The target was a Dabb family protein from a Bacteroidota bacterium.

Target sequence: MVKHVVCWQLKPDFSPVEKQEKLQLMSKALLDLKGKIPVIRAIEVGINDSAIDPNNFDICLIVTFDSAEDLQLYQQHPEHLLVKDLVKALAYSRACVDYNF

Starting binder sequence: QKYYSKSDRDVEKFAVALLEARSNDDKERLREVALKAIYYAMKVLNDKENAGSFANFAAYAFYNGADFKGLKDYGLSDEEIEEVEKAAEELKNR

Predicted starting complex, target first:
Amino acid sequence: MVKHVVCWQLKPDFSPVEKQEKLQLMSKALLDLKGKIPVIRAIEVGINDSAIDPNNFDICLIVTFDSAEDLQLYQQHPEHLLVKDLVKALAYSRACVDYNF
Amino acid sequence: QKYYSKSDRDVEKFAVALLEARSNDDKERLREVALKAIYYAMKVLNDKENAGSFANFAAYAFYNGADFKGLKDYGLSDEEIEEVEKAAEELKNR
Repeated sequence: MVKHVVCWQLKPDFSPVEKQEKLQLMSKALLDLKGKIPVIRAIEVGINDSAIDPNNFDICLIVTFDSAEDLQLYQQHPEHLLVKDLVKALAYSRACVDYNF
Repeated sequence: QKYYSKSDRDVEKFAVALLEARSNDDKERLREVALKAIYYAMKVLNDKENAGSFANFAAYAFYNGADFKGLKDYGLSDEEIEEVEKAAEELKNR
């Protein structure tokens, strides 16, 4: 099985209220992919708790697939491409780890 | 781009509109957003970094059952319309 782990940092010029709104928007769009893309086995989204550490990345996605081939189908899926463009408009930094388990 | 630009705001608005229209199975709204996205991508935007996103929004809408009616009303040529149709077909074949 494969885990796809992605963390983003949002663009720095949002107000705190705007940033929270954008994080909620991103979280909903990402979580909603589960019902749209059949190869997704499990999906979760975490928003950084600034009370723990305000210097961390802002939001994390964890997706489980059966294989690296299914991860590729997800990456190219029309529903994922739409959400990817939304995220690109809001985030300026991305880190990703893909691993077998 | 590090900062949140006007072009980024437009990308966000179009993406949100498509997500809502898709959730409601609203093919007429999908078409309306797609036509505006094509117009933005081809005629209005100077920000080439985001121009591809607007083309992808149009392809997304047409893949989900929007049609190409009204593209000529936005001033697109037959050649420009054919480019959009090709992009939508490529998405279907992925």

All structures and binding effects described here were predicted by computation, and none was measured experimentally.

The first design, Y3→K/Y60→L, was predicted to impair binding. In the binder's N-terminal loop, Y3 had rested against target P12, whereas lysine only grazed target K11 and D13. In helix 3, Y60 had covered target P78, E79 and L82 and hydrogen-bonded to E79; leucine reached only L82. Either loss could have been responsible.

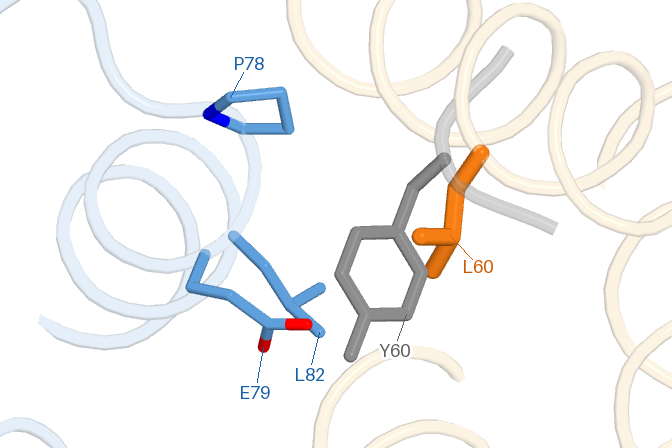
Y60→L beside target P78, E79 and L82, with the old side chain gray, the new one orange and target residues blue. Dashes in these pictures mark polar contacts in a single prediction; the description keeps to bonds found in a majority of the models.

With F57→M, predicted binding was essentially unchanged. The phenylalanine, in binder helix 3, had lain against target L82 and D85, and methionine just brushed L82. A flexible hydrophobic side chain apparently sufficed, but the starting sequence remained the working design.

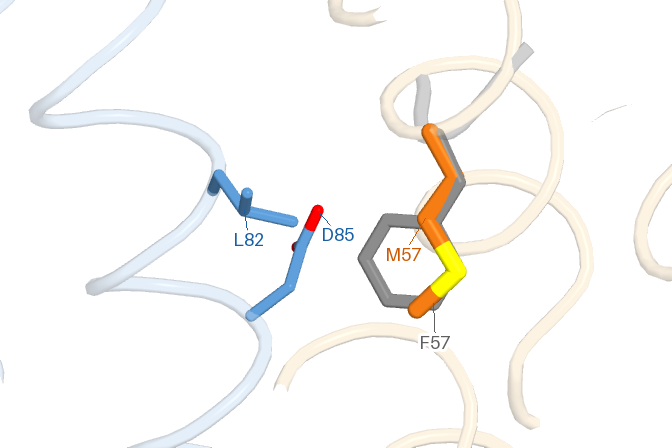
F57→M with target L82 and D85.

L91→F, in binder helix 5, was predicted to be tolerated. Both side chains leaned on target P78, so the ring found no new partner, and the change was not kept.

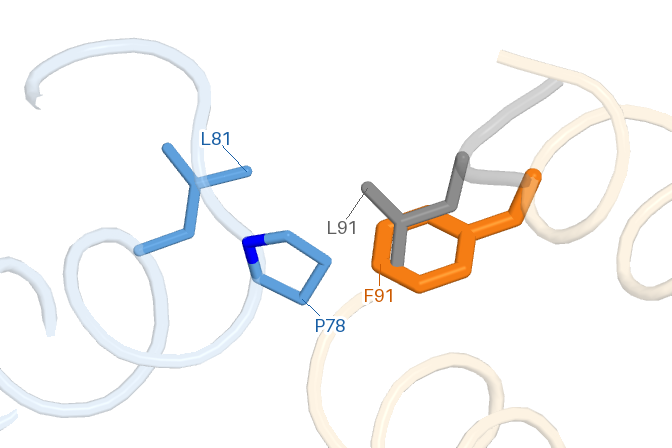
L91→F with target P78 and L81.

Computed binding went down sharply with E12→P. The glutamate, in binder helix 1, had formed a salt bridge with target K22 and lain along target L25, L86 and L90. The variant could not be placed reliably on the target. Proline removes the charge and lacks the backbone NH a helix needs, so it may have disturbed both the contact and its scaffold.

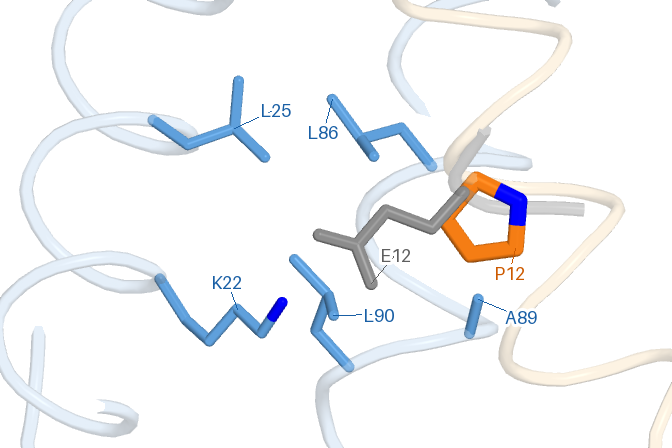
E12→P, overlaid on the earlier design's pose, with target K22, L25, L86, A89 and L90.

S53→N left predicted binding about where it was and was set aside. In binder helix 3, serine had hydrogen-bonded to target D85, while asparagine simply sat against it. Binder N64 gained a hydrogen bond to target E79, so the lost bond was perhaps compensated, or simply dispensable.

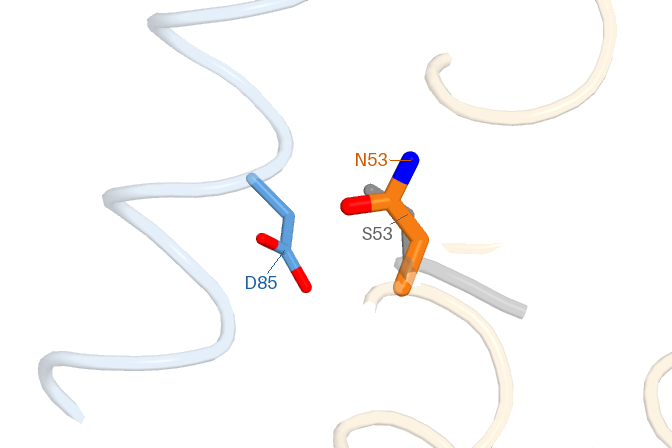
S53→N with target D85.

A15→I was predicted to improve binding. From binder helix 1, alanine had reached only target L86, but isoleucine spanned L82, D85 and L86, probably filling spare room against this largely hydrophobic helical face. Binder N56 also settled against target L81 and D85. The gain came despite the loss of hydrogen bonds from binder S53 to target D85 and from binder Y60 to target E79. This became the working design.

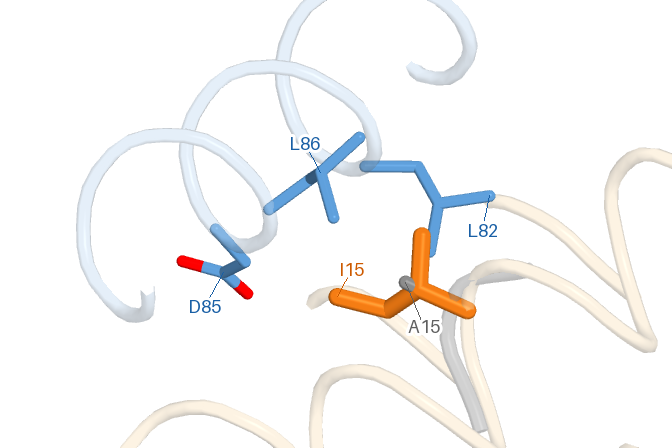
A15→I with target L82, D85 and L86.

By the model, F57→W/R94→K was less likely to bind than the working design. Tryptophan kept the contact with target L82 and added a hydrogen bond to E79, but binder Y63 lost its hydrogen bond to target H77 and its contact with E79. At the binder's C-terminus, a backbone hydrogen bond with target Q76 gave way to a glancing touch. The larger ring may have unsettled its neighbors, although its effect could not be separated from the lysine's.

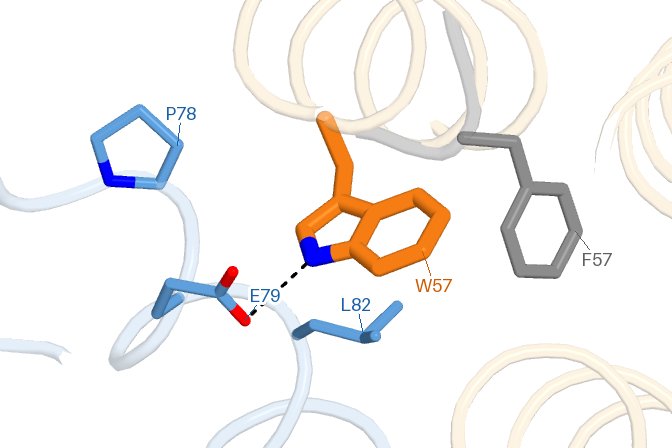
F57→W with target P78, E79 and L82, the old binder overlaid on the new pose.

E12→D/L19→F was predicted to be severely damaging. The shorter aspartate paired with target K11 instead of K22 and left the target leucines for A89. Further along binder helix 1, L19 had touched only target L82, whereas phenylalanine also reached L25, A29, V83 and L86. The binder moved on the target, and its Y3 lost hold of target K11 and P12, so the ring's broader contact came with a different fit.

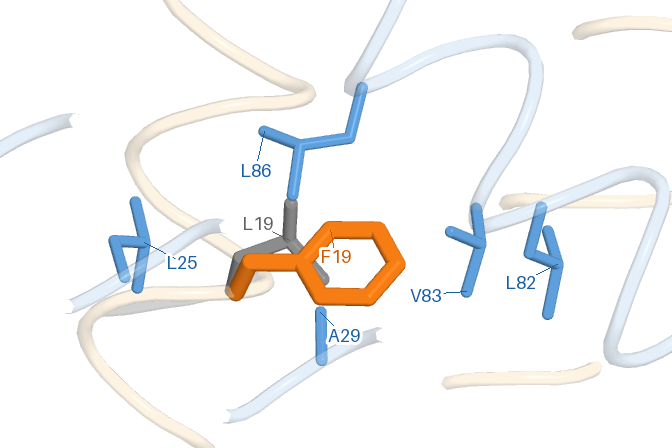
L19→F with target L25, A29, L82, V83 and L86, the old binder overlaid on the new pose.

Predicted binding was also greatly reduced by L19→F/L91→Y. Phenylalanine occupied the same hydrophobic patch, and the tyrosine only skimmed target P78, where leucine had by now been resting on L81. The binder again moved and lost those Y3 contacts, and its E12, though unchanged, paired with target K11. This recurrence suggested that the ring at 19 drove the displacement, though it was never tried alone.

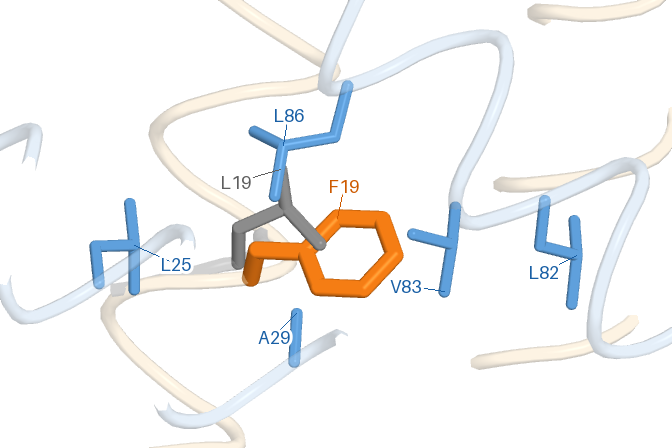
L19→F with target L25, A29, L82, V83 and L86, the old binder superimposed on the new pose.

Y3→R/L18→E was predicted to impair binding strongly. In the working design, Y3 made backbone hydrogen bonds with target K11 and D13 and nestled against K11, P12 and Y92; arginine kept only faint contact with K11 and D13. In binder helix 1, glutamate still met target L82, but put a charge where leucine had offered a hydrophobic partner. Both changes were plausible causes.

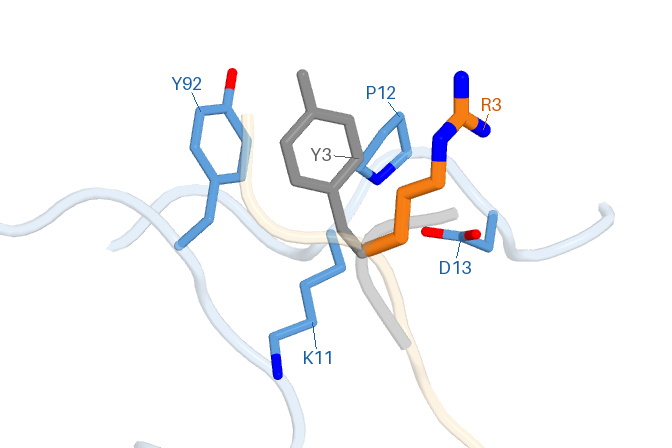
Y3→R with target K11, P12, D13 and Y92.

E49→V sent computed binding far down. Neither side chain at this binder loop position made steady contact with the target. Elsewhere, binder N56 lost its hydrogen bond to target D85 and its contact with L81, and binder E12 left target L90. An indirect effect through the loop preceding helix 3 was possible, but the contacts did not establish a cause.

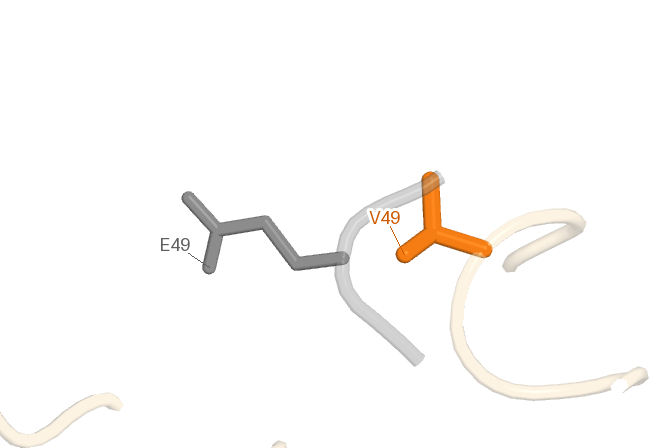
E49→V, the old binder overlaid on the new pose, with no target residue close enough to draw.

I15→L was predicted to be highly damaging. Leucine touched the same target residues as isoleucine, L82, D85 and L86, while the binder's N-terminal loop rearranged and Y3 lost its backbone hydrogen bonds. The local contacts did not explain so large a drop; the position of the side-chain branch may have mattered for a close fit.

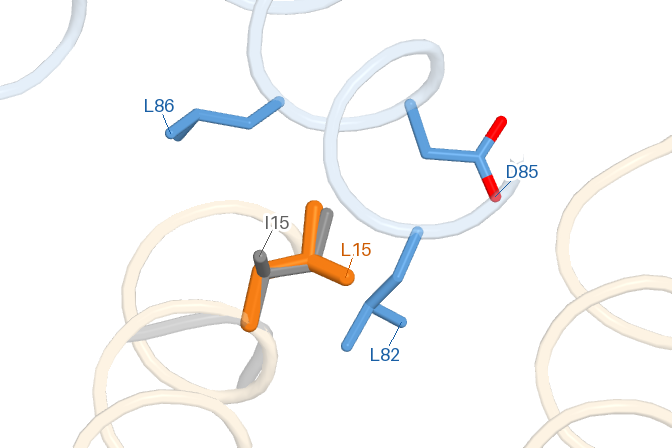
I15→L with target L82, D85 and L86.

With E49→K, predicted binding was reduced. Lysine, like glutamate, had no lasting contact with the target, yet binder N56 drew away from target L81 and D85. Since valine had also disturbed N56, the glutamate may have helped to position helix 3 from within the binder.

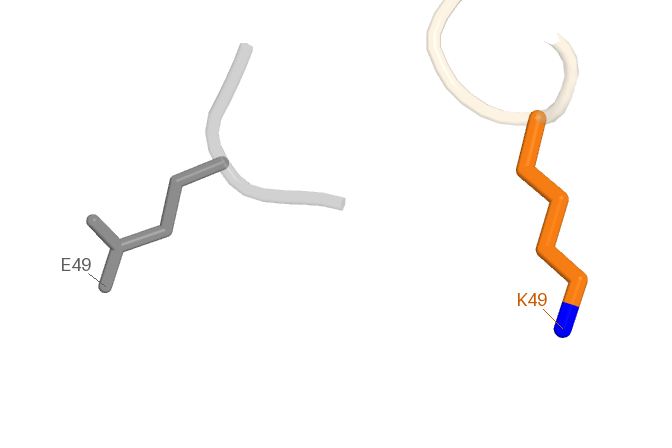
E49→K, the old binder overlaid on the new pose, with no target residue within drawing range.

The model made I15→L/F57→D far less likely to bind. Both original side chains had rested on target L82, and the variant yielded no trustworthy binding arrangement. Leucine at 15 had already been costly alone, and a carboxylate beside target L82 and the acidic D85 could have added to the trouble.

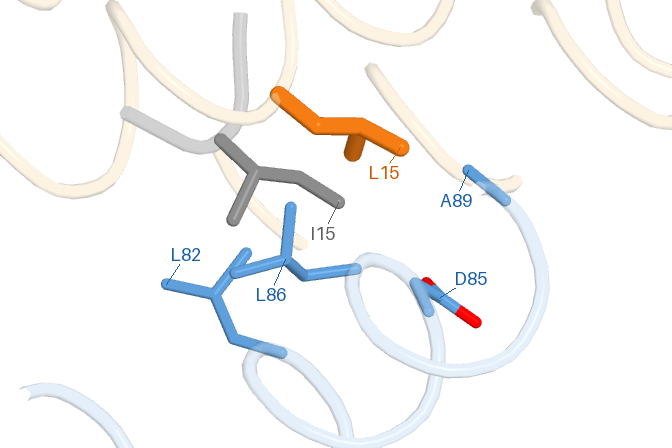
I15→L with target L82, D85, L86 and A89.

S53→T/G70→K was predicted to be advantageous and became the working design. Serine had only grazed target D85, and threonine lightly touched both D85 and K88. Position 70, in binder helix 4, had no steady target contact before or after. Binder R22 gained contact with target K36, and Y60 with target P78, while a few other contacts lapsed. Lysine favors a helix more than glycine does and may have steadied the binder, but neither change could be credited individually.

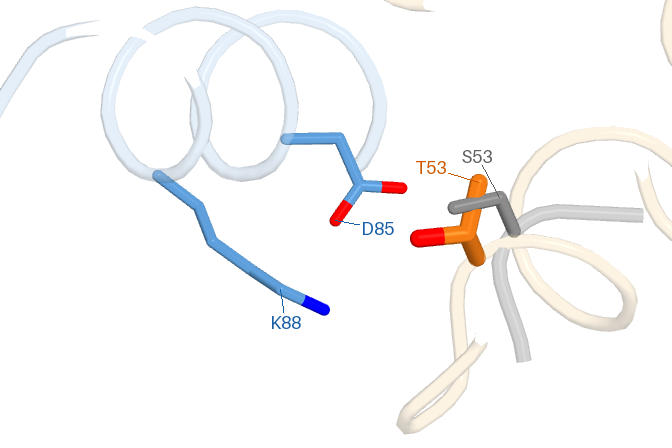
S53→T with target D85 and K88.

Computed binding fell steeply with N46→G/N56→L. Binder loop position 46 stayed clear of the target. In helix 3, leucine retained contact with target L81 and D85 and added L82, but could not make asparagine's hydrogen bond to D85. Binder Y60 also withdrew from target P78 and E79. Covering a carboxylate without a polar partner was a likely cost, though glycine might also have loosened the loop.

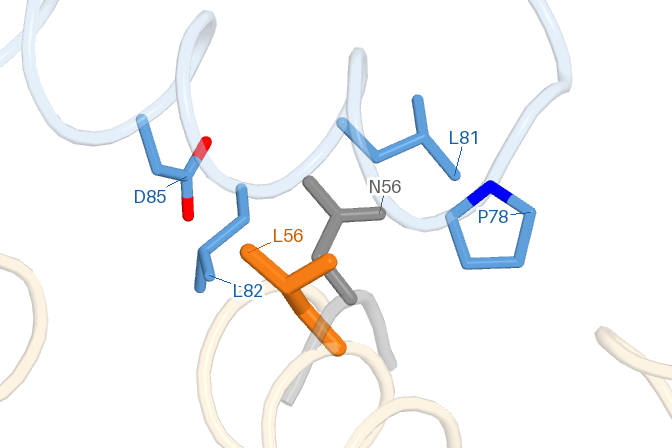
N56→L with target P78, L81, L82 and D85.

F57→N was predicted to impair binding severely. Asparagine still touched target L82, but binder R22, N56 and Y63 lost contacts with target K36, D85 and H77, respectively. Given that methionine had been tolerated earlier, the position appeared to need hydrophobic bulk more than an aromatic ring.

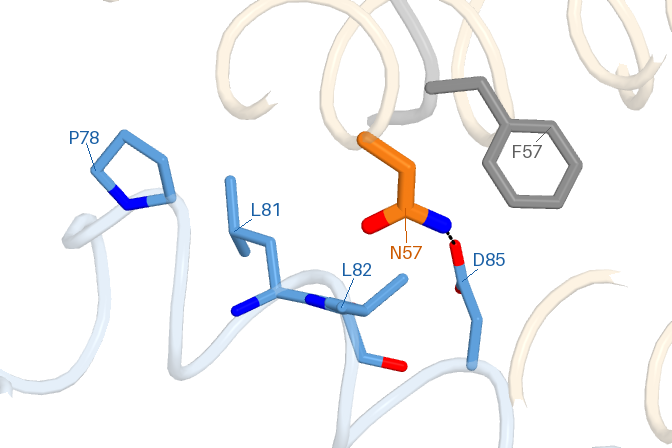
F57→N with target P78, L81, L82 and D85.

S23→D made no appreciable difference to predicted binding and was not retained. The serine, in binder helix 1, had no steady target partner. Aspartate formed a salt bridge with target K28 but also approached D32, so attraction and repulsion may have cancelled. Binder Y3 lost its backbone hydrogen bonds here too, suggesting that their loss was not in itself costly.

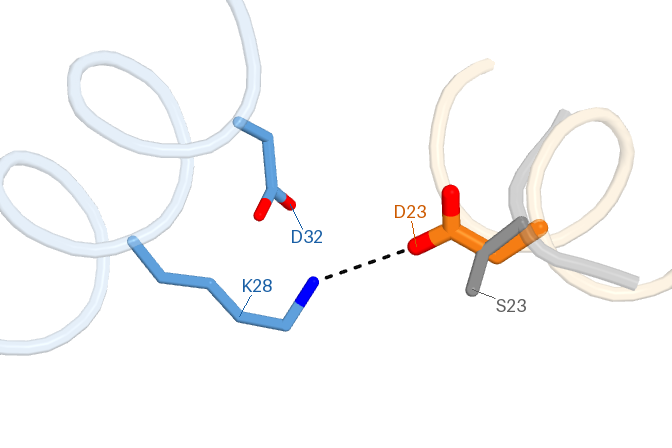
S23→D with target K28 and D32.

M42→L/K92→A was predicted to be tolerated, with no gain, and the working design stood. Position 42, in binder helix 2, remained out of contact. In helix 5, alanine just grazed target P78, where lysine had made no steady contact, and binder R94 left target Q76. These peripheral differences apparently mattered little.

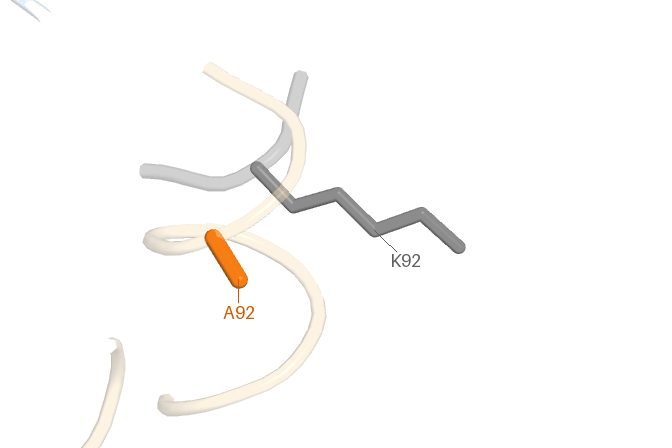
K92→A, with no target residue near enough to be shown.

The best design overall carried A15→I/S53→T/G70→K, and its predicted binding was greatly improved over the start, with a confidently modelled interface.

Final binder sequence: QKYYSKSDRDVEKFIVALLEARSNDDKERLREVALKAIYYAMKVLNDKENAGTFANFAAYAFYNGADFKKLKDYGLSDEEIEEVEKAAEELKNR

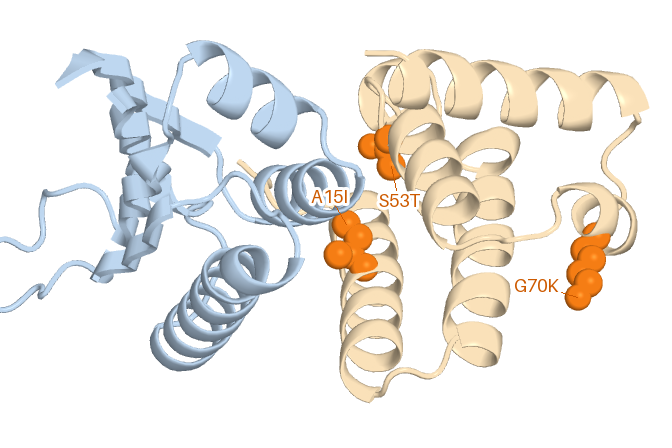
The final complex, with the target pale blue, the binder pale orange and side chains that differ from the start as orange spheres.

For this target, the predictions favored a close hydrophobic fit around target L82 and L86, bordered by polar partners. On the binder, that meant isoleucine at 15 rather than alanine or leucine, and a hydrophobic side chain such as phenylalanine at 57. The leucines at 18 and 19 completed the cover over target L82. Around this core, the favored design paired binder D8, E12 and R22 with target K11, K22 and E79, respectively, and used N56 to hydrogen-bond to target D85. Binder Y3 and Y4 held the target's K11–F14 loop, and Y60 and Y63 covered target P78 and E79, although none of these tyrosines was changed alone. Away from the main contacts, the predictions favored keeping E49 and taking T53 and K70 together.

They disfavored proline at 12, a small polar residue at 57 and, with less certainty because other changes came along, a ring at 19, a charge at 18, a basic residue at 3 and leucine at 56. Additional contacts were not predicted to help when they came with a displaced binder or a neighboring like charge.